# Designing a nanobody against chicken MIB2

The target is the MIB/HERC2 domain of the E3 ubiquitin-protein ligase MIB2 from Gallus gallus.

Target sequence: MDLDPYASMQVGMRVVRGVDWKWGSQDSGEGNVGTVVEIGRTGSPTTPDKTVVVQWDQGNRTNYRTGFQGAYDLLLYDNA

Starting nanobody, numbered sequentially rather than by an antibody scheme: EVQLVESGGGLVQPGGSLRLSCAASGFTFSSHIMSWVRQAPGKGLEWVATINEESDGTDYVDSVKGRFTISRDNAKKSLYLQMNSLRAEDTAVYYCAKAKYVYSTADYRGQGTLVTVSS

Here is the predicted structure of the unmutated complex.
Amino acid sequence: MDLDPYASMQVGMRVVRGVDWKWGSQDSGEGNVGTVVEIGRTGSPTTPDKTVVVQWDQGNRTNYRTGFQGAYDLLLYDNA
Amino acid sequence: EVQLVESGGGLVQPGGSLRLSCAASGFTFSSHIMSWVRQAPGKGLEWVATINEESDGTDYVDSVKGRFTISRDNAKKSLYLQMNSLRAEDTAVYYCAKAKYVYSTADYRGQGTLVTVSS
Repeated sequence: MDLDPYASMQVGMRVVRGVDWKWGSQDSGEGNVGTVVEIGRTGSPTTPDKTVVVQWDQGNRTNYRTGFQGAYDLLLYDNA
Repeated sequence: EVQLVESGGGLVQPGGSLRLSCAASGFTFSSHIMSWVRQAPGKGLEWVATINEESDGTDYVDSVKGRFTISRDNAKKSLYLQMNSLRAEDTAVYYCAKAKYVYSTADYRGQGTLVTVSS
């Protein structure tokens, strides 16, 4: 059984920077929220498996790890 | 027109070092994240490393962590990859890429520079 809490991540989910964050101010600072806009998949040349694309409310958009190489850039902010 | 020109590849023995360079033109280099990707003979593209615009965020594929260092010089519009402790499995054509996303291999890239690690 896959116990990864990000195994069911879906487009539209809200996220904040996570425990393995190493991307400076791409989110415009700790506590800022983004929206998942794409789910990665095996064989994708732009967004591999165990990554997702996030659109930050402050404007930046790029992909982040949801288990890629065992690391987690994001936490779910799902009480919105 | 976007141009990326890689250089610095060559034949090196295992344990050796090479430094790859990439000269960029045709876009605002300092405003883009940059990546190295590689393609081993007969294999698909593999993401190797990414550096953000200000050099304060980097990441590497696990197989090269501790051995490779990505860097950039925004004034010279140049991207670099210092490769130490080279292994046979590092043999590949290495491409500089104008990355859309941190972990992407489909971005615009140059013609590549061949690195061969063999005794």

Every structure and outcome here comes from prediction, and none from measurement.

1. What does Y103W, a larger aromatic ring in the nanobody's CDR3, do? Computed binding goes down, and the starting design remains the parent sequence. Y103 lies against target P48, N63, R65 and F68, hydrogen bonds to R65, and bonds through its backbone to N63. The mutant cannot be placed reliably on the target, which suggests that this site suits the shape or hydroxyl of tyrosine.

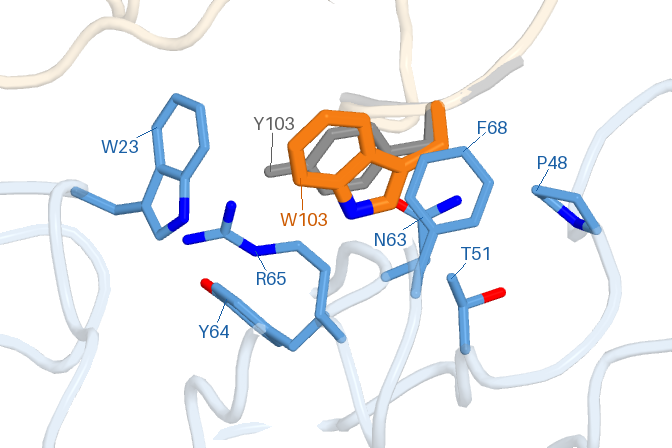
Y103W with the old side chain in gray, the new one in orange, and target residues, including P48, N63, R65 and F68, in blue. The close-ups each come from a single predicted structure, whose polar contacts are dashed; the text goes by what most predictions agree on, which may be fewer bonds.

2. How does a CDR2 mutant carrying N52L and E53Q fare? The modelled interface improves, and this becomes the parent sequence. N52 rests against target W23, while leucine reaches both W23 and Q26, and nanobody Y103 also picks up W23. Position 53 has no steady contact before or after. A nonpolar side chain may suit the tryptophan ring, but losing the negative charge could also matter, so neither change gets the credit alone.

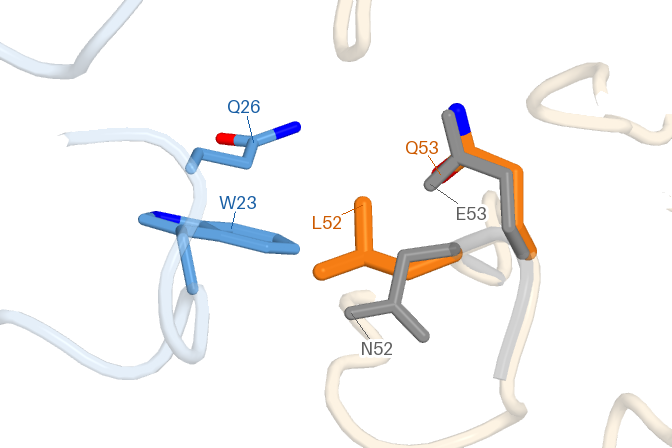
N52L and E53Q beside target W23 and Q26.

3. What about Y103Q, which trades the ring for a flexible amide? Computed binding drops sharply, and the parent sequence stays. Tyrosine touches target W23, P48, N63, R65 and F68, whereas the mutant has no dependable binding position. Glutamine can still form hydrogen bonds, so the broad ring surface is probably much of what is missing.

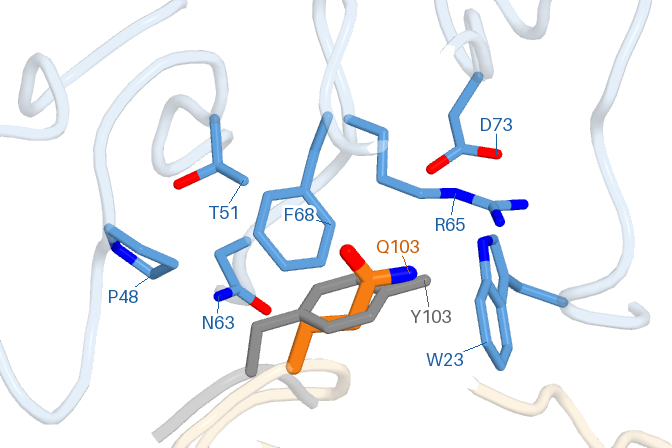
Y103Q among target residues including W23, P48, N63, R65 and F68.

4. What happens when L52Q and G57W enter CDR2 together? The pair is predicted to destabilize the complex severely and is dropped. In the parent sequence, L52 meets target W23 and Q26, and G57 only grazes K22 and W23. The mutant's placement is uncertain. Glutamine may weaken the nonpolar contact, or tryptophan may not fit where glycine sits.

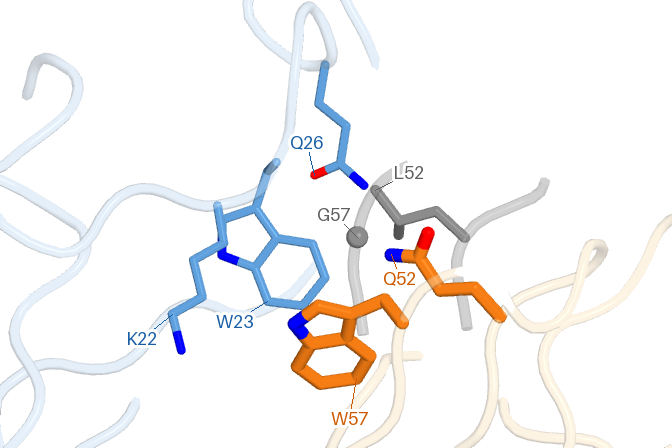
L52Q and G57W near target K22, W23 and Q26.

5. Does K100Q, which removes a positive charge from CDR3, make a difference? Computed binding goes up slightly, and the change joins the parent sequence. Lysine just brushes target T62, and glutamine brushes both R61 and T62. Less repulsion near the arginine is plausible, but such faint contacts do not establish a cause.

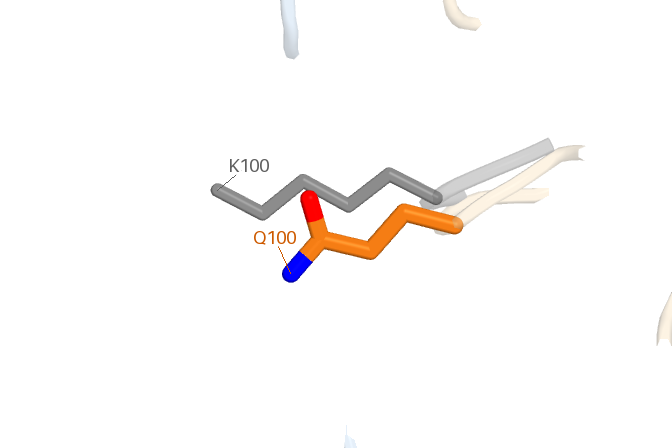
K100Q, with no target residue close enough to be drawn.

6. What comes of pairing the reversal L52N with V102I in CDR3? Computed binding is about level, so the parent sequence is retained. Leucine here contacts only target W23, while asparagine touches and hydrogen bonds to both W23 and Q26. Isoleucine keeps valine's W23 contact and backbone bonds to target T62 and N63, and adds packing against T62 and Y64. Elsewhere, nanobody Q100 and S104 gain hydrogen bonds, while D59, Y101 and Y103 lose some packing. The gains and losses may cancel.

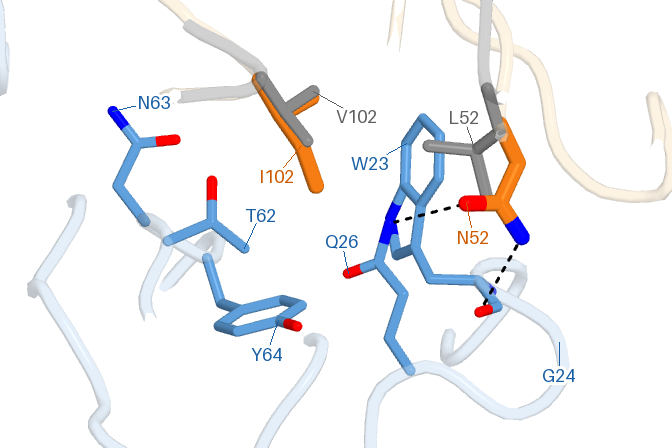
L52N and V102I with target residues including W23, Q26, T62 and Y64.

7. How do G57F in CDR2 and A106M in CDR3 affect the complex? The modelled interface deteriorates badly, and neither is kept. G57 skims target K22 and W23, while A106 sits against target P45 with a hydrogen bond between their backbones. No convincing arrangement emerges for the mutant. Either larger side chain could be crowding a close approach.

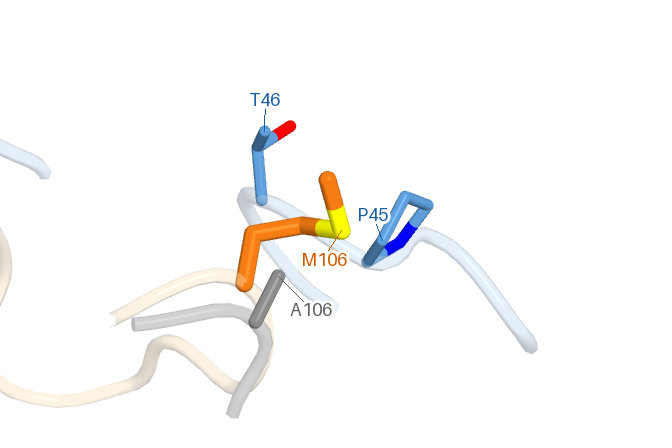
A106M next to target P45 and T46.

8. What if CDR3 takes both Q100A and Y103M? This is expected to hurt a great deal, leaving the parent sequence in place. Q100 only lightly touches target R61 and T62, whereas Y103 spans the patch around target N63, R65 and F68. The mutant has no trustworthy placement. Losing the tyrosine is the likelier cause, given the earlier single changes there, though this pair does not isolate it.

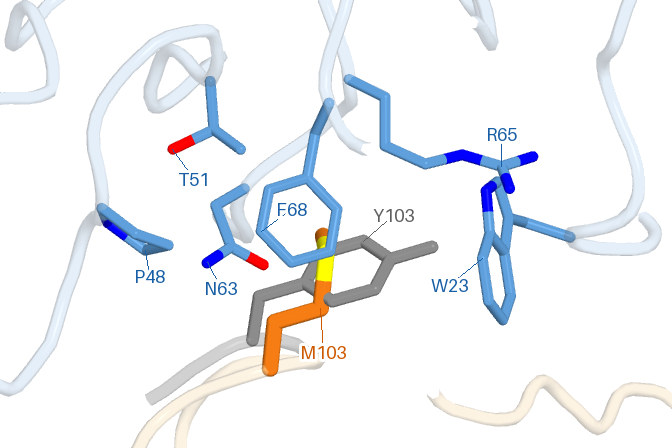
Y103M surrounded by target W23, P48, T51, N63, R65 and F68.

9. What is the effect of D56Y in CDR2? Computed binding falls, so aspartate stays. D56 is at the fringe of target K22 and G24, and tyrosine finds no steady partner. Nanobody D59 loses its packing against target W23, although S104 and T105 gain hydrogen bonds to the target's P45 backbone. The negative charge may be useful near K22 even without a salt bridge.

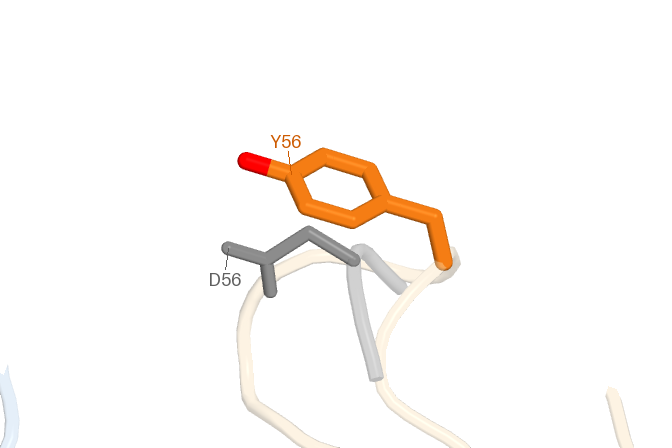
D56Y with the old binder laid onto the new pose and no target residue near enough to be drawn.

10. Does trimming a CDR3 methyl group with A106G matter? The modelled interface is about as good as before, and the parent sequence keeps alanine. Glycine gives up the packing against target P45 but preserves the backbone hydrogen bond to it. The methyl group therefore seems to contribute little.

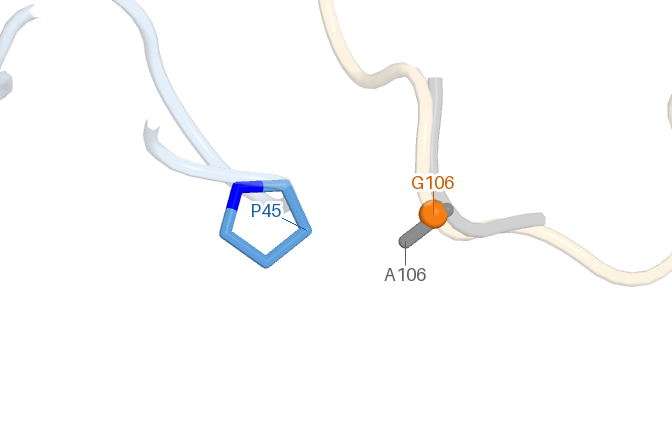
A106G beside target P45.

11. How does the complex respond to D59Y in CDR2 plus V102W in CDR3? Computed binding goes down steeply, and both are discarded. D59 lies against target K22 and W23 and forms salt bridges with K22 and R65, while V102 meets W23 and bonds through its backbone to T62 and N63. The mutant's position is unresolved. Lost charge pairing, excess bulk at 102, or both could be responsible.

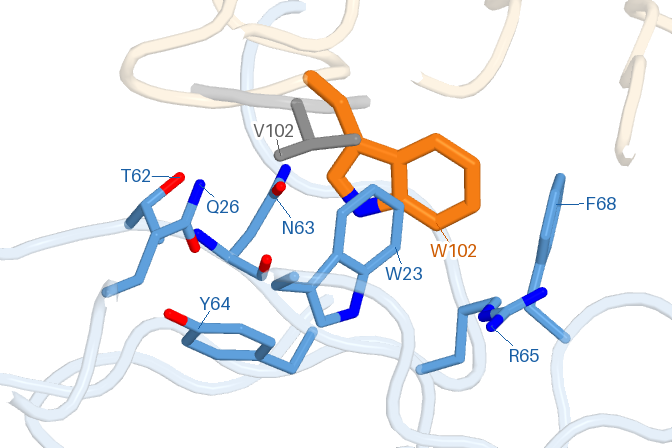
V102W among target residues including W23, T62, N63 and Y64.

12. What does combining G57F with Y103M produce? It is predicted to destabilize the complex greatly, so the parent sequence stands. The mutant adds a ring near target K22 and W23 and removes the one against target P48, N63, R65 and F68, and it cannot be positioned with confidence. Each change has appeared in another unfavorable pair, but neither has been seen alone.

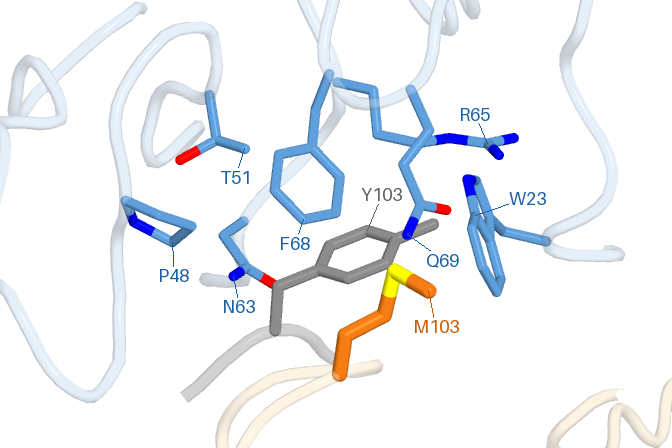
Y103M with target residues including P48, N63, R65, F68 and Q69.

13. Where do V102I and T105L, both in CDR3, take the design? The modelled interface improves, making this the new parent sequence. Isoleucine again extends valine's packing from target W23 to T62 and Y64, with its backbone bonds intact. Leucine keeps threonine's backbone bond to target P45, and nanobody Q53 gains a hydrogen bond to target Q26. Fuller packing at 102 may help, but V102I also appeared in a neutral pair, so the gain cannot be assigned to it alone.

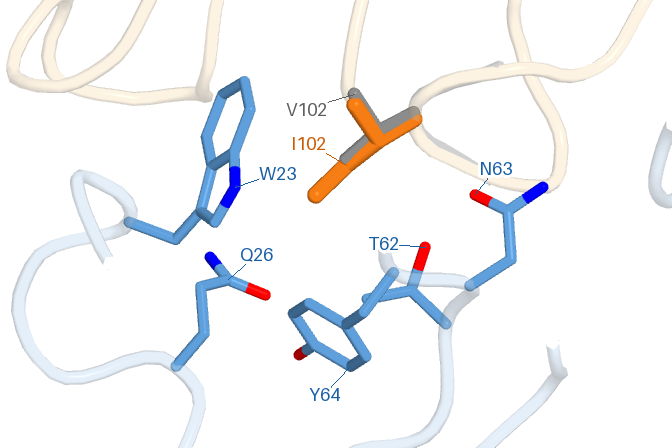
V102I with target W23, Q26, T62, N63 and Y64.

14. What follows from D59W in CDR2 together with A106V in CDR3? The pair is expected to hurt severely and is not carried forward. Tryptophan cannot make aspartate's salt bridges to target K22 and R65, and valine adds branching where alanine meets target P45. With no reliable structure for the mutant, either remains a possible cause.

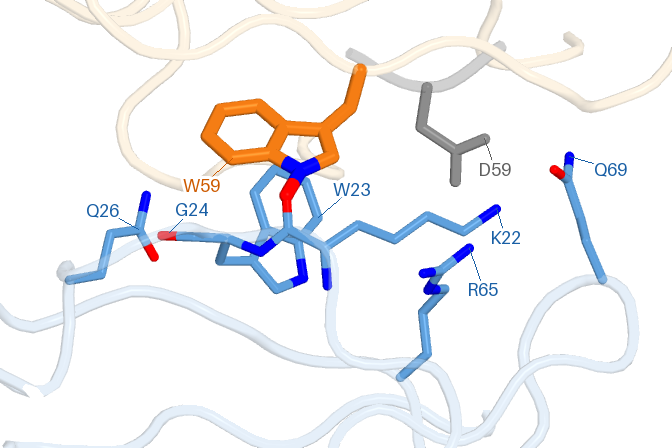
D59W near target residues including K22, W23 and R65.

The best design is mutant 13, which carries N52L, E53Q, K100Q, V102I and T105L. Its computed binding is far better than that of the starting nanobody, and its interface is predicted with confidence.

Final sequence: EVQLVESGGGLVQPGGSLRLSCAASGFTFSSHIMSWVRQAPGKGLEWVATILQESDGTDYVDSVKGRFTISRDNAKKSLYLQMNSLRAEDTAVYYCAKAQYIYSLADYRGQGTLVTVSS

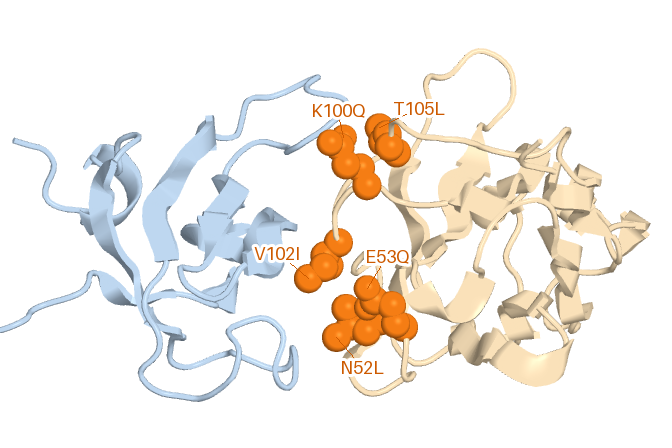
The final complex, with the target in pale blue, the nanobody in pale orange and the side chains that differ from the start as orange spheres.

For this target, the predictions favor an interface built around CDR3. Position 103 wants tyrosine, which covers target W23, P48, N63, R65 and F68 and also forms hydrogen bonds. Nanobody Y101, never varied, covers target T46, V53 and R61 through N63. Between them, valine or isoleucine suits position 102, against target W23. Positions 105 and 106 hold target P45 largely through their backbones, with leucine accepted at 105 and alanine or glycine at 106. Glutamine is slightly preferred to lysine at 100.

In CDR2, the favored design has L52 against target W23 and Q26, a neutral Q53 bonding to Q26, and an acidic D59 paired with target K22 and R65. The framework adds contacts that were never varied, with W47 meeting target F68, and Y60 and D62 bonding to target Q69.

The predictions argue most directly against replacing nanobody Y103 or exchanging D56 for tyrosine. They also disfavor aromatic residues at 57, 59 and 102 and side chains larger than alanine at 106, although those warnings rest only on paired changes.